The target was pyridoxamine 5'-phosphate oxidase from Actinomycetota.

Target sequence: MGQVYEQIDGKIRDFLMAQRVFFVATAPSGADGHVNVSPKGLTDSFAVIGPHQVAYYEYGGSGIETMAHLRENGRIVLMVCAFDGPPKIYRLHGRGEAVLAEDPRAAELIAHFPAPPHVGLRSIVVIDVTRVSDSCGYGVPLMSYEGDRDLLVRF

Starting nanobody binder, numbered sequentially along the chain: QVQLVESGGGLVQAGGSLRLSCAASGSTFSINYNGWYRQAPGKERELVAAINAKSGKTYYADSVKGRFTISRDNAKNTVYLQMNSLKPEDTAVYYCAAISFELRALYWGQGTQVTVSS

Modelled complex:
Amino acid sequence: MGQVYEQIDGKIRDFLMAQRVFFVATAPSGADGHVNVSPKGLTDSFAVIGPHQVAYYEYGGSGIETMAHLRENGRIVLMVCAFDGPPKIYRLHGRGEAVLAEDPRAAELIAHFPAPPHVGLRSIVVIDVTRVSDSCGYGVPLMSYEGDRDLLVRF
Amino acid sequence: QVQLVESGGGLVQAGGSLRLSCAASGSTFSINYNGWYRQAPGKERELVAAINAKSGKTYYADSVKGRFTISRDNAKNTVYLQMNSLKPEDTAVYYCAAISFELRALYWGQGTQVTVSS
Repeated sequence: MGQVYEQIDGKIRDFLMAQRVFFVATAPSGADGHVNVSPKGLTDSFAVIGPHQVAYYEYGGSGIETMAHLRENGRIVLMVCAFDGPPKIYRLHGRGEAVLAEDPRAAELIAHFPAPPHVGLRSIVVIDVTRVSDSCGYGVPLMSYEGDRDLLVRF
Repeated sequence: QVQLVESGGGLVQAGGSLRLSCAASGSTFSINYNGWYRQAPGKERELVAAINAKSGKTYYADSVKGRFTISRDNAKNTVYLQMNSLKPEDTAVYYCAAISFELRALYWGQGTQVTVSS
């Protein structure tokens, strides 16, 4: 059983910003809908805006279910885990909104990221974080980072 | 080398107007967004207005809606901020910014002082 934190502190922020992949889960409100889980990568595509707010770049392709669920109920969880060094999992629960790349509010959000997005940005998902928790991560295997794939940028 | 050059700042009485300009030079890269930010002493930099360079769609902070207008002249690669009905709380250094997805770059101008006296 892990710990629950009041906010994203500096140690948690540094952990989150160091990881190369994170996972995003959303679900529809209805009993017949499917839970969606999406892996998210690409270096510099995640930002900690403040103690209760994060954002990530959403590119084209697999994000359409996420966008639909966010419009319906806003519920989202972001999970990040260590694949090297000491094991750890963080989960950030909250409410998310998709800000379309064409929306000029995107310019304000982009300033919080280490770098602007690649061409092909569909939206920026902004999450108001309501719960931060951890767990040990002992079951997460060790892995080495070999680089980002570039096929999504090409499309 | 991309350079953003602001002009048009200065001292103005409350209720007055100023027009800021920001010209981009030194490159022919595509710009996705232009923005105007401001920073008052002791405060964090805040977005005042933004424009999508392709669509022309605009955004304004609540504090300036109805008083400020951002626009862009694509032929001159220049963005403007028309500031009307100025208030003392609008006093700040105003910065223009440009974002290029092609270059993955955020560019800032040097800033121009706007001072509104009561």

All structures and effects on binding described here were computed, and none was measured in a laboratory.

## Variant 1

The first variant carried Ile99→Asp + Arg104→Phe, both in the binder's CDR3 loop. Ile99 rested against target Ala107 and Ile110, while Arg104 lay along target Pro117 and His118 and hydrogen-bonded to His118 and the Pro116 backbone. When the pair was introduced, predicted binding was greatly weakened, and no reliable complex emerged. Placing a charge against a nonpolar patch and removing hydrogen bond donors could each have been responsible. The starting design remained the parent.

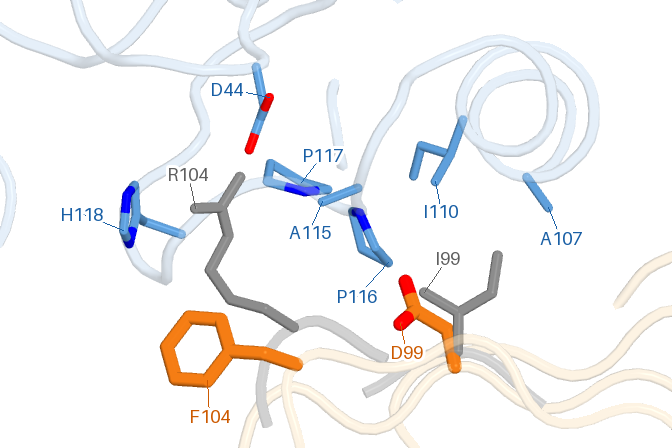
Ile99→Asp + Arg104→Phe overlaid on the parent's pose near target Ala107, Ile110 and Pro116 to His118, with old side chains gray, new ones orange and target residues blue. Only one of the repeated predictions is pictured each time, with dashes for its possible hydrogen bonds; the description keeps to bonds found in a majority of the models.

## Variant 2

Ile99→Val + Glu102→Val altered the binder's contact with target Ala107 and Ile110, along with a CDR3 glutamate that only grazed target Val119. The net result was poorer predicted binding. Val102 settled against Val119, but Val99 merely brushed Ile110 and Pro116. The shorter side chain may have underfilled its site, although the two effects were not separated.

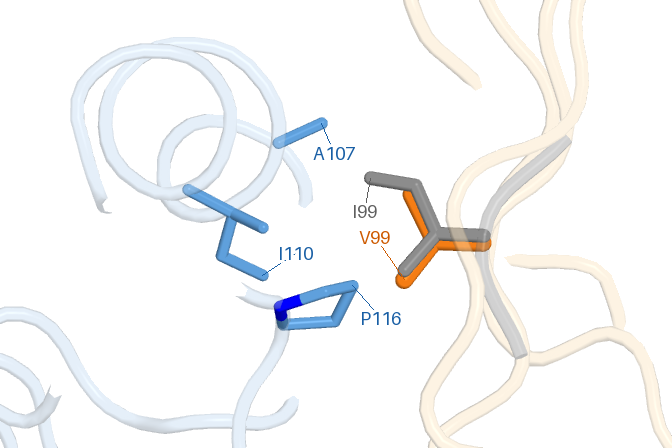
Ile99→Val beside target Ala107, Ile110 and Pro116.

## Variant 3

Arg104→Pro replaced the arginine that reached the target's Pro116 to His118 loop. This substitution was judged a major loss for predicted binding, and the binder could not be placed with confidence. Proline cannot donate hydrogen bonds, and this parent may have depended on those made by arginine.

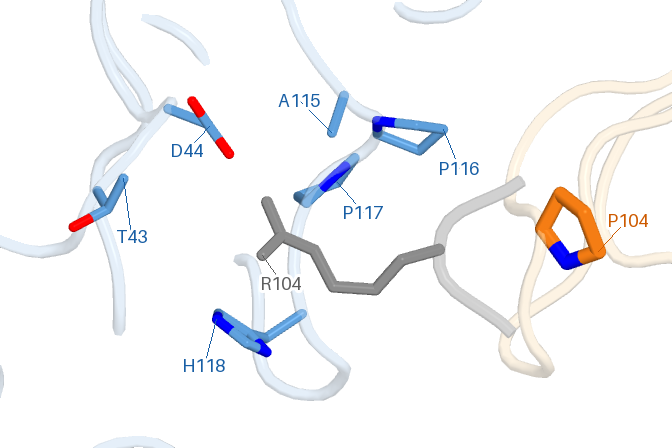
Arg104→Pro overlaid on the parent's pose near target Asp44 and Pro116 to His118.

## Variant 4

Ile99→Met exchanged the branched side chain against target Ala107 and Ile110 for a longer, flexible one. With this substitution, the binder was expected to bind far less tightly, and no dependable pose was found. Both residues are nonpolar, so the site probably required a particular shape as well as hydrophobicity.

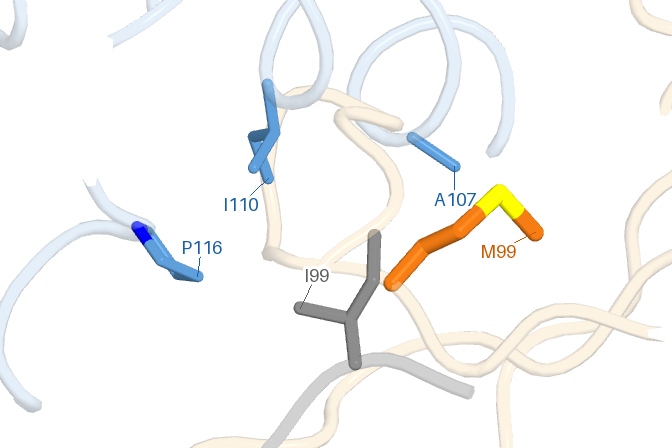
Ile99→Met overlaid on the parent's pose beside target Ala107, Ile110 and Pro116.

## Variant 5

Phe101→Trp enlarged the CDR3 ring that sat among target Ile110, Pro117, Val119 and Leu121. Given this substitution, the variant was expected to fall far short of the parent. Its placement was uncertain, possibly because the double ring of tryptophan was too broad for that hydrophobic pocket.

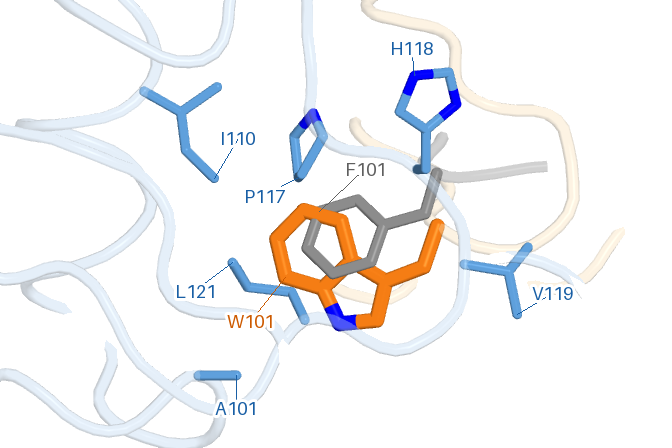
Phe101→Trp among target Ile110, Pro117, Val119 and Leu121.

## Variant 6

Arg104→Tyr + Leu106→Gly changed both the arginine at the target's His118 loop and the CDR3 leucine that covered target Ala111. When these substitutions entered the parent, predicted binding fell sharply, leaving no trustworthy complex. Tyrosine lacks arginine's charge and flexibility, and glycine has no side chain to cover Ala111, so either could have contributed.

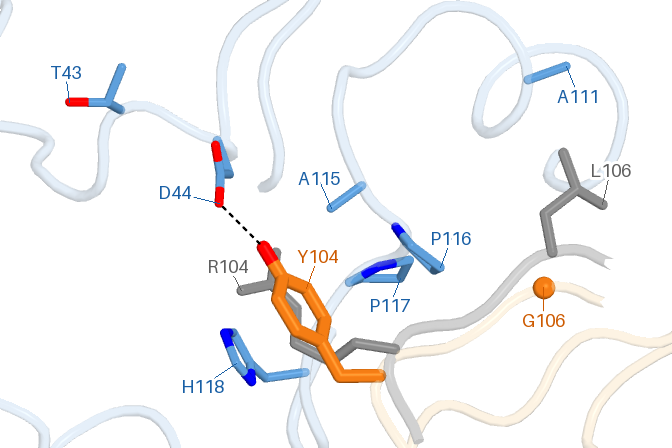
Arg104→Tyr + Leu106→Gly near target Ala111 and Pro116 to His118.

## Variant 7

Arg104→Glu reversed the charge of the binder residue bonded to target Pro116 and His118. The outcome was much poorer predicted binding, without a well-defined pose. A carboxylate cannot donate a hydrogen bond to a backbone carbonyl, and it may also have been repelled by nearby target Asp44.

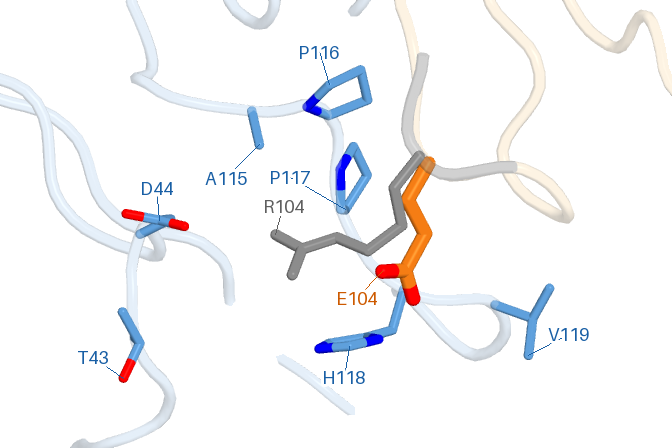
Arg104→Glu overlaid on the parent's pose near target Asp44 and Pro116 to Val119.

## Variant 8

Arg104→Gly removed the side chain that lay along target Pro117 and His118. The substitution counted as a heavy loss in the prediction, which gave no reliable arrangement of the two proteins. Glycine offered neither side-chain packing nor side-chain hydrogen bonds, and it may have loosened CDR3. After eight variants, the starting design was still the parent.

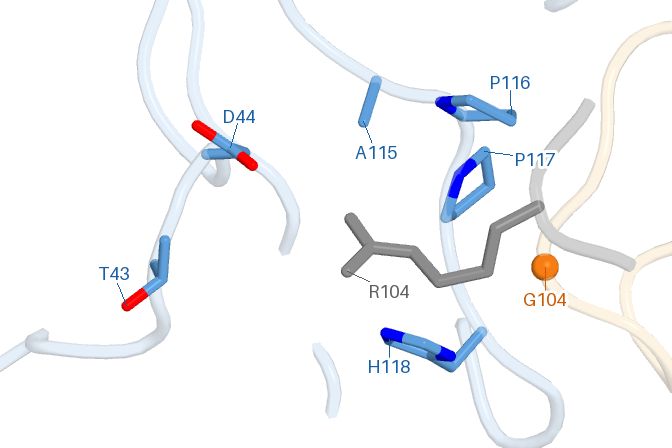
Arg104→Gly near target Asp44 and Pro116 to His118.

## Variant 9

Leu106→Met replaced the binder leucine touching target Ala111 with an unbranched residue of similar size. With methionine, the binder was expected to bind more tightly. Met106 touched the same alanine, so the contacts did not explain the gain, though a flexible chain may have fitted the helix surface better. This variant became the parent.

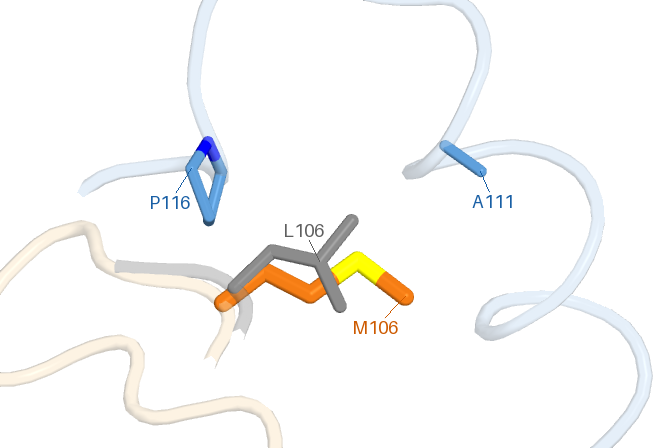
Leu106→Met beside target Ala111 and Pro116.

## Variant 10

Ile99→Trp put a large aromatic residue where the binder's isoleucine now met target Ala107, Ile110 and Pro116. The variant was expected to fall well below its parent in binding, and it yielded no credible pose. Together with the methionine result, this suggested a snug site with little room for a longer or bulkier side chain.

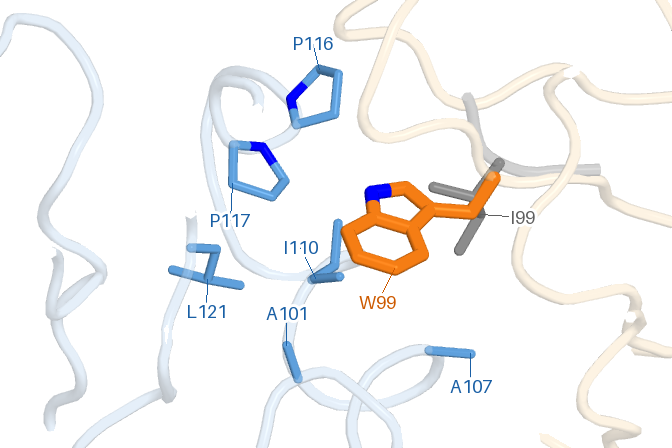
Ile99→Trp near target Ala107, Ile110 and Pro116.

## Variant 11

Tyr33→Ile altered a CDR1 residue that hydrogen-bonded to the backbone of target Ala101, Glu102 and Asp103 and leaned on Glu102, Asp103, Pro104 and Ala107. When isoleucine was introduced, predicted binding improved.

Ile33 kept only the nonpolar contacts with target Pro104 and Ala107. Elsewhere on the binder, framework Leu47 gained a contact with Ala107, and Ala50 of CDR2 reached target Pro104. The smaller residue apparently let the target helix settle closer, which may have outweighed the lost hydrogen bonds. Ile33 joined Met106 in the parent.

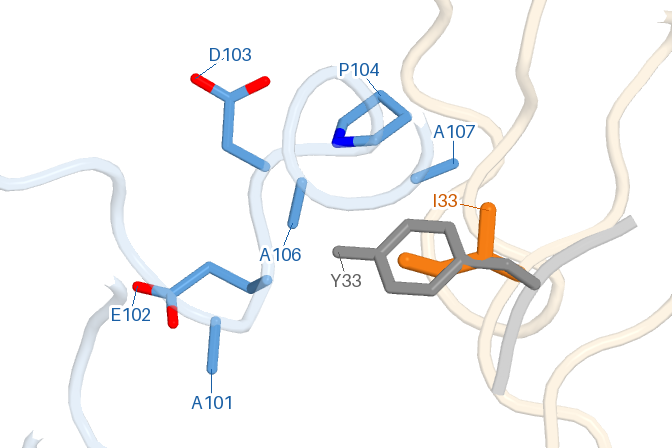
Tyr33→Ile beside target Ala101 to Pro104 and Ala107.

## Variant 12

Phe101→Ile placed a smaller aliphatic residue in the pocket formed by target Ile110, Pro117, Val119 and Leu121. The result was weaker predicted binding. Ile101 still touched Pro117 and Val119 but no longer reached Ile110 or Leu121. Since tryptophan had also fared badly, a single six-membered ring seemed the best match for the pocket.

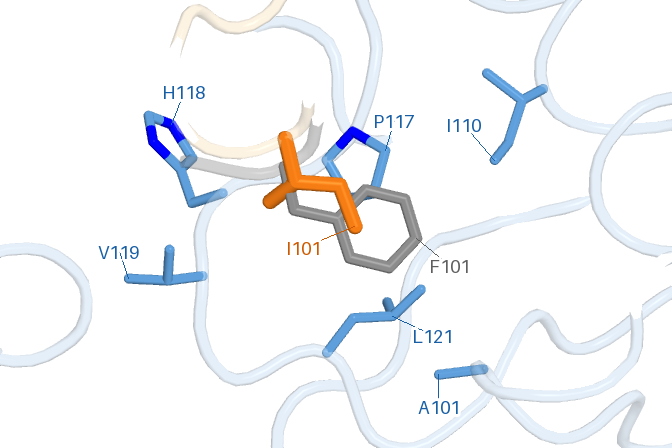
Phe101→Ile among target Ile110, Pro117, Val119 and Leu121.

## Variant 13

Arg104→Thr shortened a binder residue that, in this parent, formed a salt bridge with target Asp44, hydrogen-bonded to the Pro116 backbone and lay against Pro117 and His118. The substitution was rated about neutral for predicted binding.

Thr104 touched and hydrogen-bonded to His118, while binder Phe101 gained a backbone-to-backbone hydrogen bond with target Val119. These bonds may have offset the losses. Arginine was therefore dispensable in this setting, but the parent was kept.

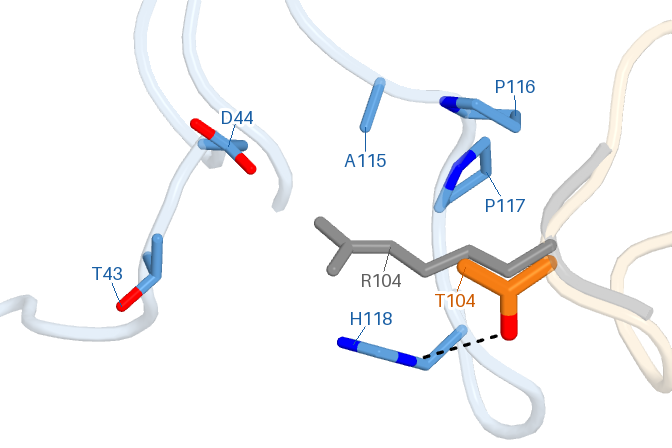
Arg104→Thr near target Asp44 and Pro116 to His118.

## Variant 14

Phe101→Tyr + Arg104→Pro added a hydroxyl to the ring among target Ile110, Pro117, Val119 and Leu121, and removed the arginine bonded to target Asp44 and Pro116. With both substitutions, the binder was expected to bind more tightly.

Tyr101 lay against target Ala101, Ile110, Pro117 and Leu121. It hydrogen-bonded to the Ala101 backbone, presumably through its hydroxyl, and its own backbone paired with that of Val119. The binder's Pro104 rested on target Pro117 and His118. Binder Tyr37 also reached target Ala111, Tyr59 hydrogen-bonded to target Glu108, and Met106 met target Pro116.

Proline had been strongly unfavorable in variant 3, so its effect appeared to depend on Tyr101, Ile33, Met106 or some combination. Tyrosine may have anchored the loop while proline stiffened it, but neither could be credited alone. Both were carried into the new parent.

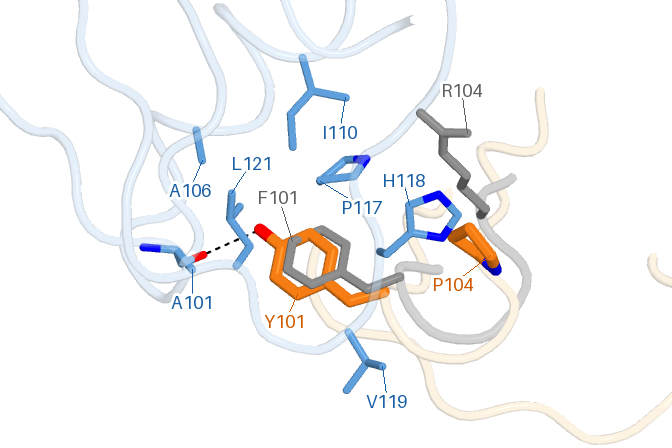
Phe101→Tyr + Arg104→Pro near target Ala101, Ile110, Pro117, His118, Val119 and Leu121.

## Variant 15

Tyr59→Trp + Tyr101→Phe changed two binder tyrosines. Tyr59, in CDR2, touched target Pro104 and Arg105 and hydrogen-bonded to Glu108, while Tyr101 filled the pocket and bonded to the backbone of target Ala101. Given this pair, the variant was expected to bind far more weakly than the parent.

Both rings retained most of their packing, and the backbone bond to Val119 survived, but the bonds to Glu108 and Ala101 disappeared. Binder Tyr37 and Met106 lost their contacts with Ala111 and Pro116, respectively, although the binder's Pro104 now touched Pro116. One or both hydroxyls probably mattered, and the bulk of tryptophan may have added to the cost.

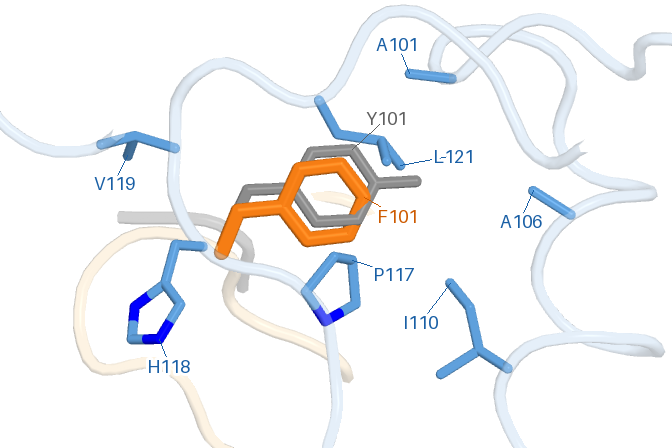
Tyr101→Phe near target Ala101, Ile110, Pro117, Val119 and Leu121.

## Variant 16

Ile33→Tyr + Ala50→Phe enlarged two binder residues that both touched target Pro104. When the two rings were introduced, predicted binding was severely weakened, and the complex could no longer be modelled with confidence. They probably crowded the start of the target helix, in keeping with variant 11, though their separate shares were unknown. The parent was retained.

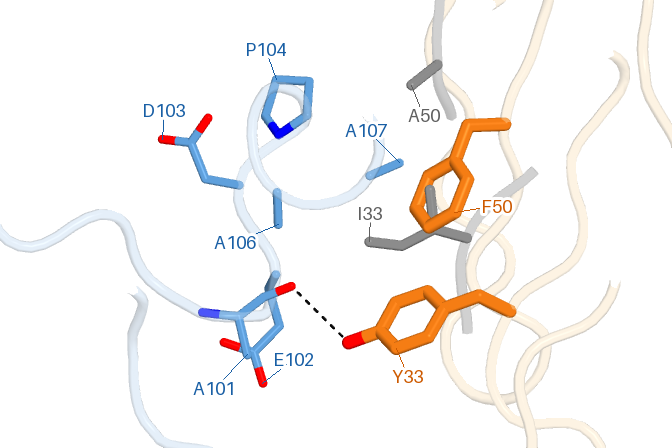
Ile33→Tyr + Ala50→Phe near target Ala101 to Pro104 and Ala107.

## What the predictions favored

The best design was variant 14, which carried Tyr33→Ile + Phe101→Tyr + Arg104→Pro + Leu106→Met. It had a confidently modelled interface and was predicted to bind far better than the starting nanobody.

Final sequence: QVQLVESGGGLVQAGGSLRLSCAASGSTFSININGWYRQAPGKERELVAAINAKSGKTYYADSVKGRFTISRDNAKNTVYLQMNSLKPEDTAVYYCAAISYELPAMYWGQGTQVTVSS

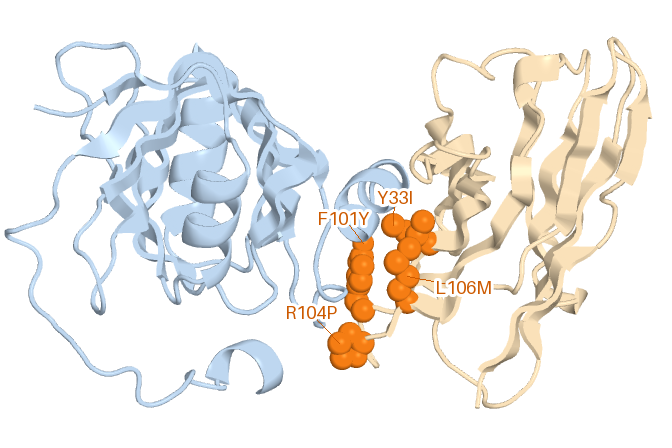
The whole final complex, with the target pale blue, the binder pale orange and the side chains that differ from the start shown as orange spheres.

The interface centered on the target's Pro104 to Ala111 helix and the loop running from Pro116 to Leu121. Along the helix, the predictions favored closely fitting nonpolar binder residues: compact Ile33 and Ala50 against target Pro104, Ile99 against Ala107 and Ile110, and Met106 against Ala111 and Pro116. Between helix and loop, they favored a single aromatic ring at binder position 101, with tyrosine also able to bond to the target backbone.

Polar contacts bordered this core. Binder Tyr59 bonded to target Glu108, Asn52 and Tyr37 bonded to the backbone of target Glu102 and Ala107, respectively, and Lys57 formed a salt bridge with target Asp103. None of these was tested alone.

Binder position 104 depended on context. Arginine outperformed every replacement tried in the starting design, whereas threonine was tolerated later and proline suited the design containing Ile33, Tyr101 and Met106.

The predictions argued against replacing Ile99, putting tryptophan or isoleucine at position 101, crowding positions 33 and 50 with aromatic rings, and giving up the hydroxyls of Tyr59 and Tyr101 together. Overall, they favored a close nonpolar fit edged with hydrogen bonds over added bulk.